Design review of an antibody Fv against C. elegans F40H6.5

The starting design was an antibody Fv modelled against putative uncharacterized protein F40H6.5 from Caenorhabditis elegans. It sat mostly on target loops, with the third loops of its heavy chain (HC) and light chain (LC) supplying much of the interface. All structures and binding outcomes here are computational estimates, and none has been measured.

Target sequence: RMVNFANVMEVGDNITITGHIWQNASESTFNLYVGMDPKYLQSYISIHINMRWATDGIVYNYFWGMWNYQFESYSTRPFSRGLPYVLSVVRGINYYDVYGNGQFIKKFGIIGSVALHQVGAMYGYQQWNIDTVKMN

Starting design: VH: QVQLVQSGAEVKKPGASVKVSCKASGYTFTSSYAMAWVRQAPGQGLEWMGLIDPYGGSTWYAQKFQGRVTMTRDTSTSTVYMELSSLRSEDTAVYYCARGPYDSSRYEGTHWFDPWGQGTLVTVSS VL: EIVLTQSPDFQSVTPKEKVTITCQASQSIGSYLLWYQQKPDQSPKLLIKYASQSFSGVPSRFSGSGSGTDFTLTINSLEAEDAATYYCQQYYSTPPLTFGGGTKVEIK

Modelled complex:
């Protein structure tokens, strides 16, 4: 599900998505994009959140013209296949705070050049339903 | 079938420049893939020079070549170019173009290259 | 920049015997390591990605293993067409991407 924000995401803004994880899910992904109307080759990703359902982990990274795996980081997650979920991402100056089902799970640092850019869209895809999207 | 066809061998003098071309076919040139340039001096290993995104023209260079290398593309002919200036005898090498995944929608491993062009020998001699 | 050190530089191996090639990284690179084969007068061909995942069309006698700093390419039963130089490449950190110095394998 692709959503262009009505206003760019500012420091202190929170995006919350809710939905349901597929019973047989292998992978689910949530991205915040620099700008609006993201195009998959050109669009920079401010935070990439990748749920790997065969493990208990989440992989975090960003895309700035290339994937650079030295910046991978990891957390555990409070989510399970076949269950509802709430994912919240709060924008800081040069980081995101990530919450799962109300629980803090990760502080993800943004490289300074990426932090200077406006986040205008999200894309959530793969094996989960995204039922609601809310930004305050 | 994907093919990368490079321009022919070149002989240059020290201080000159060389521009090598790589024509792509068998896939959508501006979609999901970037082009790397890698060189191999005679009897030596492989050295990555840089990468170009053919859609927007963005480039990333190894610092060793920064200021001497320029990578460009022509989307109307599905061709990338690598130009190396201020040539020295140690720039004598086979220069390869190589296609790698480049797609912000796919987190699968980037920077693995398949296919490679046939190579272009550049000889720099005084 | 990440330095990859391959060993040995050269092997001469009897057909059908096992070949082992090592690659050591100057820092941990997780599993972000590739193996290429380059036959004489040819361009490189990708064999293994992500340390151990065989690329499409690669014979099952080729396998990769390792993580962190120590990696191995194995050819379980050497065939005549496997005479080549083998290179590891890291893709953990860029720019630049870096390659090992190569291991030349010959048929004894």
């Amino acid at each position: 599900r692709m959503v262009n924000f009505a206003n760019v995401m500012e420091v202190g803004d929170n995006i919350t998505i809710t939905g349901h994880i597929w019973q047989n899910a292998s992978e689910s992904t949530f991205n915040l994009y620099v700008g609006m109307d993201p195009k998959y080759l050109q669009s920079y990703i401010s935070i990439h959140i990748n749920m790997r359902w065969a493990t208990d982990g989440i992989v975090y990274n960003y895309f700035w013209g290339m994937w650079n795996y030295q910046f991978e980081s990891y957390s555990t997650r409070p989510f399970s296949r076949g269950l509802p979920y709430v994912l919240s991402v709060v924008r800081g100056i040069n980081y995101y705070d990530v919450y799962g089902n109300g629980q803090f799970i990760k502080k993800f640092g943004i490289i300074g050049s990426v932090a200077l850019h406006q986040v205008g869209a999200m894309y959530g895809y793969q094996q989960w339903n995204i039922d609601t999207v809310k930004m305050n | 079938q994907v093919q990368l066809v490079q321009s022919g061998a070149e002989v240059k003098k020290p201080g000159a420049s060389v521009k090598v071309s790589c024509k792509a076919s068998g896939y959508t040139f501006t979609s999901s893939y970037a082009m790397a340039w890698v060189r191999q001096a005679p009897g030596q290993g492989l050295e990555w020079m840089g990468l170009i995104d053919p859609y927007g023209g963005s480039t990333w260079y190894a610092q060793k070549f920064q200021g001497r290398v320029t990578m460009t593309r022509d989307t109307s002919t599905s061709t990338v170019y690598m130009e190396l200036s201020s040539l020295r005898s140690e720039d004598t090498a086979v220069y390869y173009c190589a296609r790698g995944p480049y797609d912000s929608s796919r987190y699968e491993g980037t920077h693995w290259f398949d296919p490679w062009g046939q190579g272009t020998l550049v000889t720099v001699s005084s | 920049e990440i330095v990859l050190t391959q060993s040995p530089d050269f092997q001469s191996v009897t057909p059908k015997e096992k070949v082992t090639i090592t690659c050591q990284a100057s820092q941990s690179i997780g599993s972000y390591l590739l193996w290429y084969q380059q036959k004489p007068d040819q361009s490189p061909k990708l064999l293994i990605k992500y340390a151990s995942q065989s690329f499409s069309g690669v014979p099952s006698r080729f396998s990769g293993s390792g993580s962190g700093t120590d990696f191995t390419l194995t050819i379980n039963s050497l065939e005549a067409e496997d005479a080549a130089t083998y290179y590891c490449q890291q893709y953990y950190s860029t720019p630049p991407l870096t390659f090992g110095g190569g291991t030349k394998v010959e048929i004894k």

Numbering is sequential along each chain, and binder residues are marked HC or LC. In CDR-H3, HC Tyr107 lay among target His48, Asn61, Trp67, Tyr69 and Glu72, while HC Ser104 and Ser105 reached target Tyr40 and Tyr125, respectively. CDR-L3 ran along target Asn68 to Gln70, and CDR-H2 met target Gln42, Gly65 and Met66. Each mutant was compared with the incumbent, the best design so far.

The first mutant was HC A36H/H111N. HC Ala36 in CDR-H1 had no stable contact, while HC His111 in CDR-H3 rested on target Met66 and hydrogen-bonded to the Trp67 backbone. It ranked about level with the start, which stayed the incumbent. HC Asn111 kept the backbone bond without the packing, and HC His36 did not engage the target.

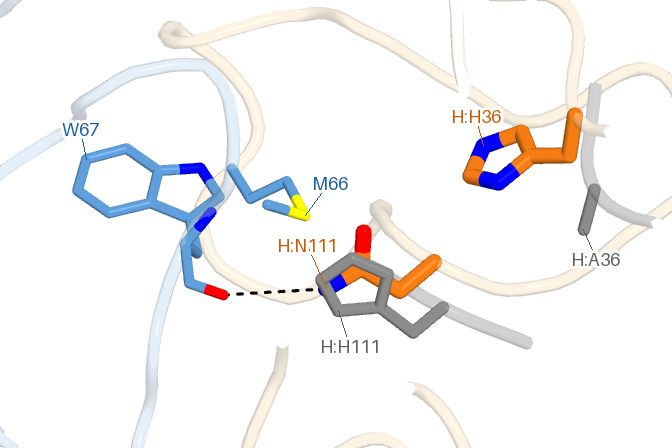
HC A36H/H111N beside target Met66 and Trp67, with old side chains gray, new ones orange and target residues blue. Each close-up shows one of several predicted models, with close polar atoms joined by dashes; the text goes by what most predictions agree on, which may be fewer bonds.

HC S104W/Y107V replaced the serine that bonded to the target Tyr40 backbone and touched Phe63, along with the tyrosine that bonded to target Asn61 and Glu72. This mutant ranked far worse, and no reliable pose emerged. Valine cannot reproduce tyrosine's reach or hydroxyl, and tryptophan may have crowded the serine's site, but either mutation could have been responsible.

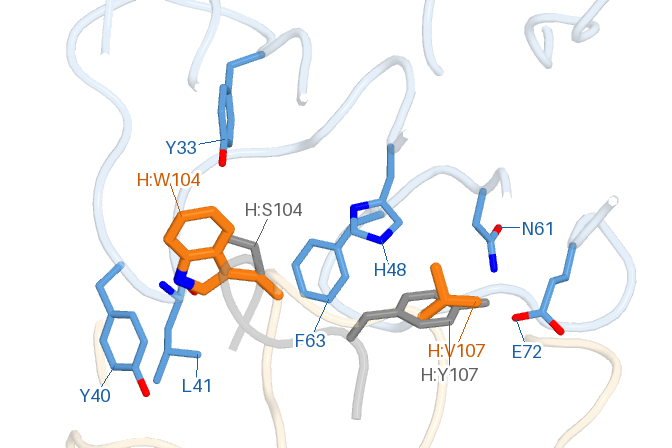
HC S104W/Y107V among target Tyr33, Tyr40, Leu41, His48, Asn61, Phe63 and Glu72.

HC H111N/LC G30R again changed the histidine beside target Met66 and Trp67, this time with a CDR-L1 glycine that had no lasting contact. The pair was predicted to bind slightly more tightly and became the incumbent. HC Asn111 retained the bond to target Trp67, and LC Arg30 formed a salt bridge with target Glu72. That charge pairing plausibly helped, perhaps tempered by repulsion from nearby target Arg52.

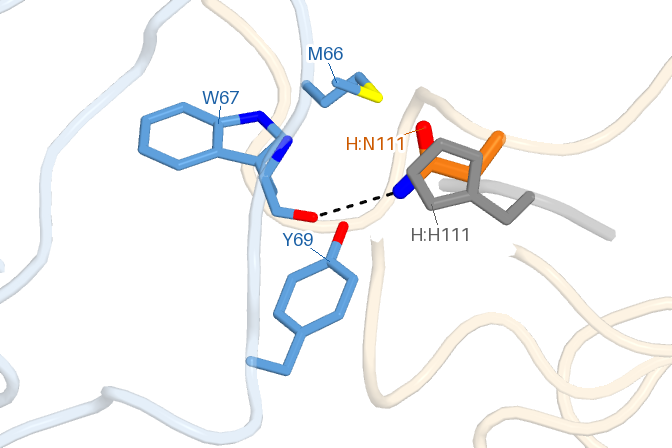
HC H111N with target Met66, Trp67 and Tyr69.

LC R30G/P95Y removed the arginine near target Glu72 and Arg52 and replaced a CDR-L3 proline that had no regular partner. The ranking was essentially unchanged, so the incumbent stayed. The salt bridge disappeared, while LC Tyr95 leaned against target Asn68. A loss and a gain may have cancelled.

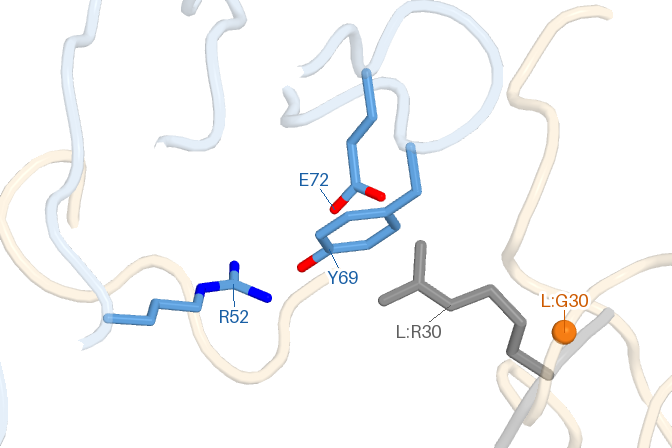
LC R30G with target Arg52, Tyr69 and Glu72.

HC S105A/LC R30G removed the same arginine and altered the CDR-H3 serine that touched target Tyr40 and bonded through its backbone to Tyr125. This mutant was expected to be a weaker binder. HC Ala105 preserved the backbone bond and contacted both tyrosines, so the cost may have come from losing the salt bridge, the serine hydroxyl or both.

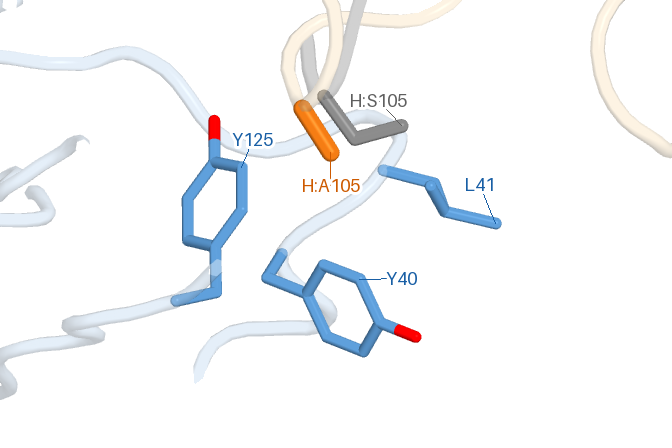
HC S105A with target Tyr40, Leu41 and Tyr125.

HC S58Y/LC R30G paired the arginine's removal with a change in CDR-H2, where HC Ser58 hydrogen-bonded to target Tyr44. It ranked about the same and was not kept. HC Tyr58 only grazed target Tyr44 and the salt bridge was gone, but HC Asp103 gained packing against target Tyr40 and Leu41, which may have compensated.

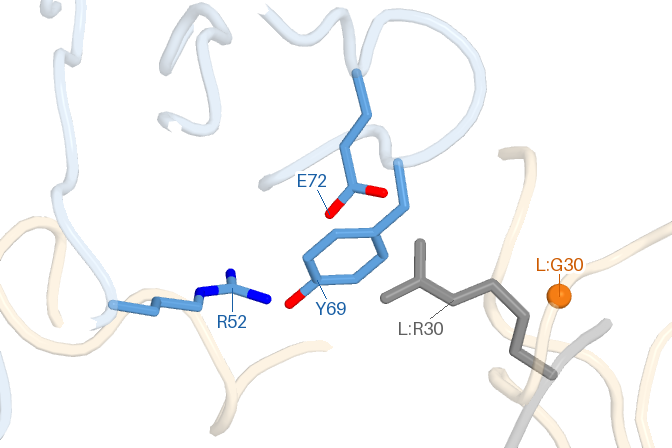
LC R30G near target Arg52, Tyr69 and Glu72.

LC Q53K changed a CDR-L2 glutamine with no persistent target contact. Predicted binding hardly moved, and the incumbent remained. The lysine found no partner either, consistent with a position outside the interface, although some HC contacts shifted.

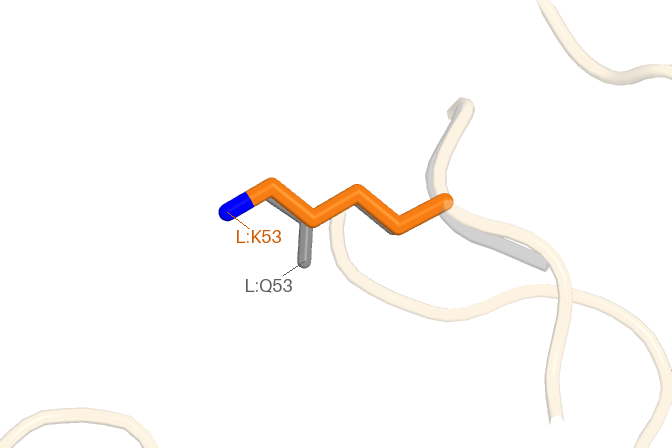
LC Q53K, with the old binder overlaid on the new pose and no target residue close enough to draw.

LC P95Y was then tried alone, replacing the unengaged proline while LC Arg30 stayed in place. It was superior by the score and became the incumbent. LC Tyr95 itself made no stable contact, but neighboring LC Thr94 now bonded to target Asn68 through its side chain instead of its backbone, and HC Tyr102 bonded to the target Gln42 backbone. The effect was presumably indirect. Since the same mutation with LC Gly30 had only tied, the arginine appeared useful here.

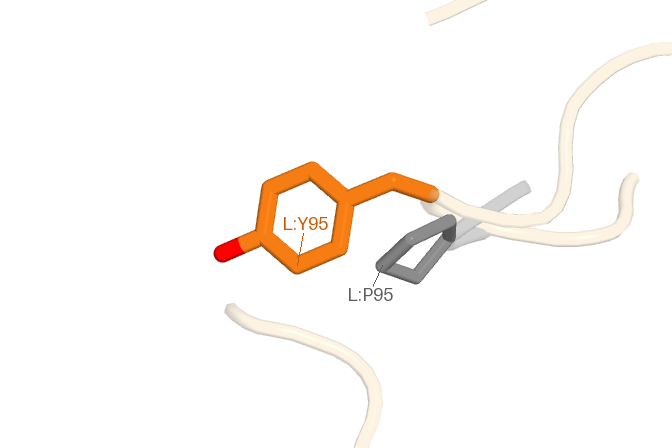
LC P95Y, with no target residue near enough to show.

In HC D53N/S105K/LC Y95P, the outgoing CDR-H2 aspartate had brushed target Gln42, the serine had rested on target Tyr40, and the tyrosine had lacked a steady partner. The mutant ranked alongside the incumbent without replacing it. HC Asn53 hydrogen-bonded to target Gln42, and HC Lys105 stretched across target Tyr40, Leu41, Tyr123 and Tyr125, bonding to Tyr123. However, HC Trp60 lost packing against target Tyr44 and Trp64, possibly offsetting those gains.

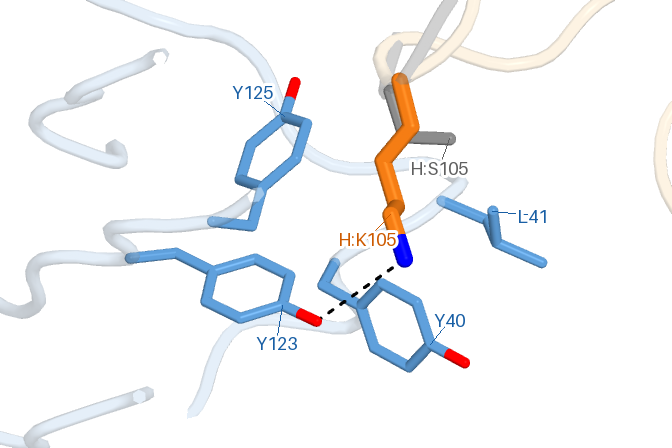
HC S105K with target Tyr40, Leu41, Tyr123 and Tyr125.

HC S105I put a branched hydrophobic residue in place of the serine against target Tyr40. It was predicted to bind more weakly. The isoleucine touched target Tyr40, Leu41, Tyr123 and Tyr125, but HC Trp60 lost its packing with target Tyr44 and Gly65 and its bond to the Trp64 backbone. Extra bulk here may have improved local contact at the expense of the fit elsewhere.

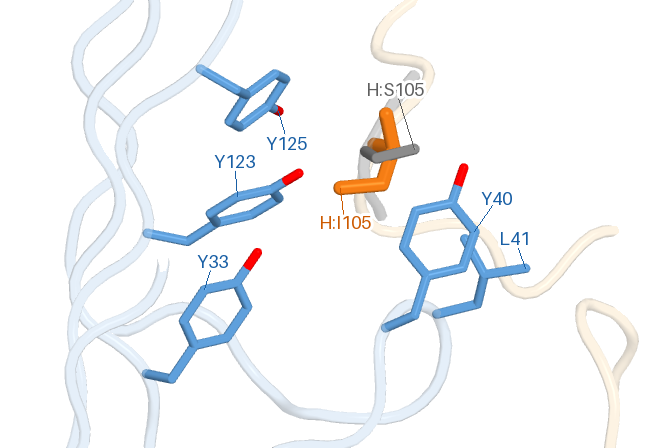
HC S105I among target Tyr33, Tyr40, Leu41, Tyr123 and Tyr125.

HC D53N/LC Q53K changed the aspartate at the edge of target Gln42 and the noncontacting CDR-L2 glutamine. There was no clear difference in rank, and neither was carried forward. HC Asn53 again bonded to target Gln42 and LC Lys53 remained free, so the added bond brought no evident benefit in this combination.

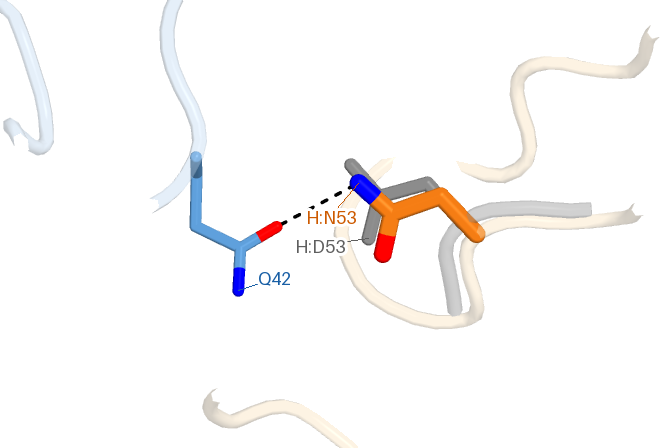
HC D53N beside target Gln42.

HC L51F/D53N/S58R reworked CDR-H2, where the leucine lay against target Met66 and the aspartate and serine lightly touched target Gln42 and Tyr44, respectively. It too ranked about even, leaving the incumbent in place. HC Phe51 kept the leucine's contact, HC Asn53 only skimmed target Leu41 and Gln42, and HC Arg58 packed against and bonded to target Tyr44. HC Trp60 lost packing with target Trp64 and Met66, suggesting another trade.

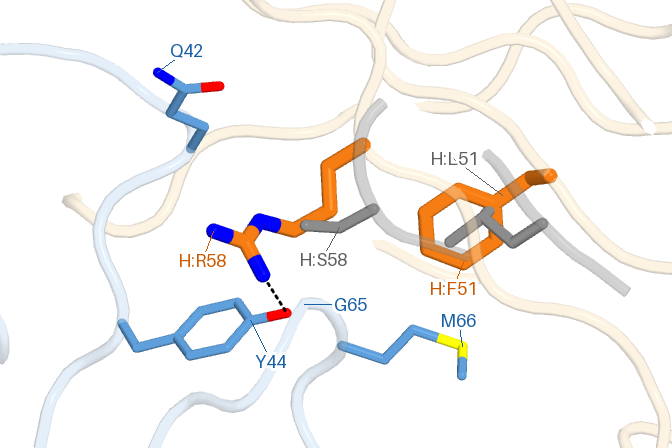
HC L51F/S58R with target Gln42, Tyr44, Gly65 and Met66.

HC S58R alone replaced the serine that grazed target Tyr44. It was far inferior by the score, and the complex could not be modelled with confidence. Because arginine had been tolerated alongside HC L51F/D53N, its effect probably depended on its neighbors, though no contacts were available to show how.

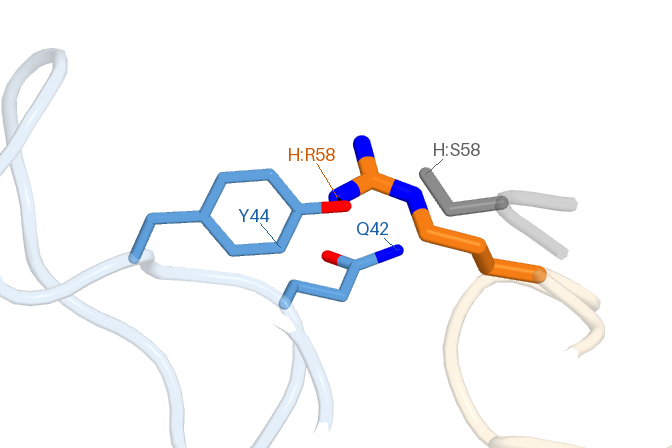
HC S58R with target Gln42 and Tyr44.

HC D53N/LC Y95P exchanged the aspartate that brushed target Gln42 and returned the unengaged tyrosine to proline. Expected to be a stronger binder, it became the incumbent. HC Asn53 and the HC Ser31 backbone both bonded to target Gln42, LC Pro95 lightly touched target Met66, and LC Thr94 regained its backbone bond to target Asn68. Only HC D53N separated this mutant from the earlier HC H111N/LC G30R incumbent, suggesting that a neutral amide, able to donate as well as accept hydrogen bonds, suited the site. Why it had shown no gain alongside LC Tyr95 was unclear.

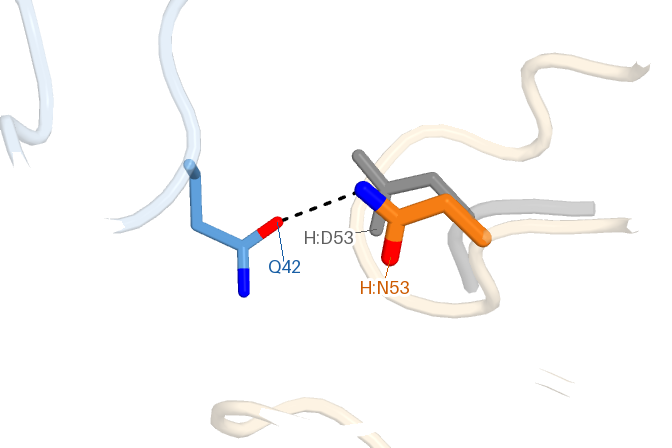
HC D53N with target Gln42.

HC N53D/S105K changed the asparagine bonded to target Gln42 and the serine that touched target Tyr40 and made a backbone bond to Tyr125. The mutant ranked worse. Both bonds were lost, as was that from HC Ser31 to target Gln42, although HC Lys105 lay against target Leu41, Tyr123 and Tyr125. Either mutation may have contributed, since HC D53N/LC Y95P had also fared less well with this lysine than without it.

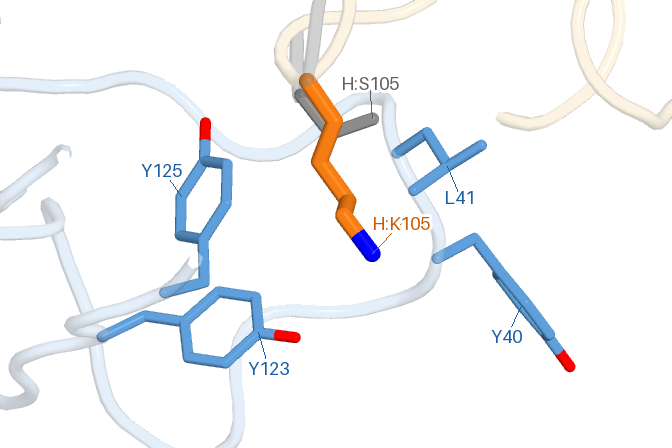
HC S105K near target Tyr40, Leu41, Tyr123 and Tyr125.

The best design overall carried HC D53N/H111N and LC G30R. It ranked far better than the start, and its interface was predicted with moderate confidence.

Final design: VH: QVQLVQSGAEVKKPGASVKVSCKASGYTFTSSYAMAWVRQAPGQGLEWMGLINPYGGSTWYAQKFQGRVTMTRDTSTSTVYMELSSLRSEDTAVYYCARGPYDSSRYEGTNWFDPWGQGTLVTVSS VL: EIVLTQSPDFQSVTPKEKVTITCQASQSIRSYLLWYQQKPDQSPKLLIKYASQSFSGVPSRFSGSGSGTDFTLTINSLEAEDAATYYCQQYYSTPPLTFGGGTKVEIK

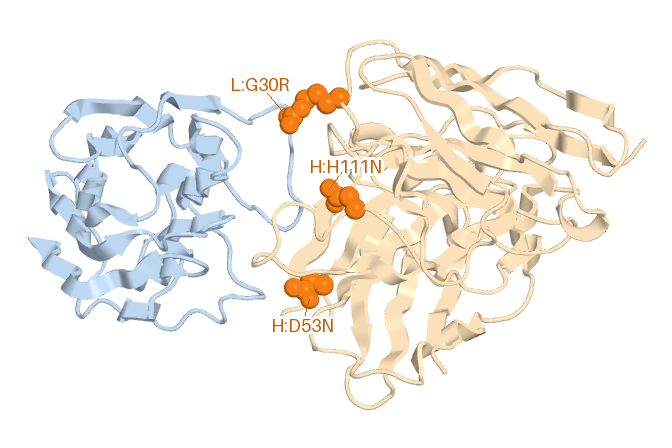
The whole final complex, with the target pale blue, the binder pale orange and side chains that differ from the start as orange spheres.

The predictions favored a binder that covered target Phe63 to Glu72 with aromatic packing and hydrogen bonds, many to the backbone. HC Tyr107, Trp60 and Tyr102 and LC Tyr32, Tyr91 and Tyr92 carried that surface, although only HC Tyr107 was mutated, and never alone. Around them, the preferred combination was a neutral amide at HC 53 for target Gln42, with proline at LC 95, a positive side chain at LC 30 for target Glu72, and a hydrogen-bonding residue at HC 111 for the target Trp67 backbone. Small, polar serines remained the favored choice at HC 58, 104 and 105. The predictions argued against HC S104W/Y107V, against HC S58R on its own, and against added bulk at HC 105, where broader local contact repeatedly came with losses elsewhere.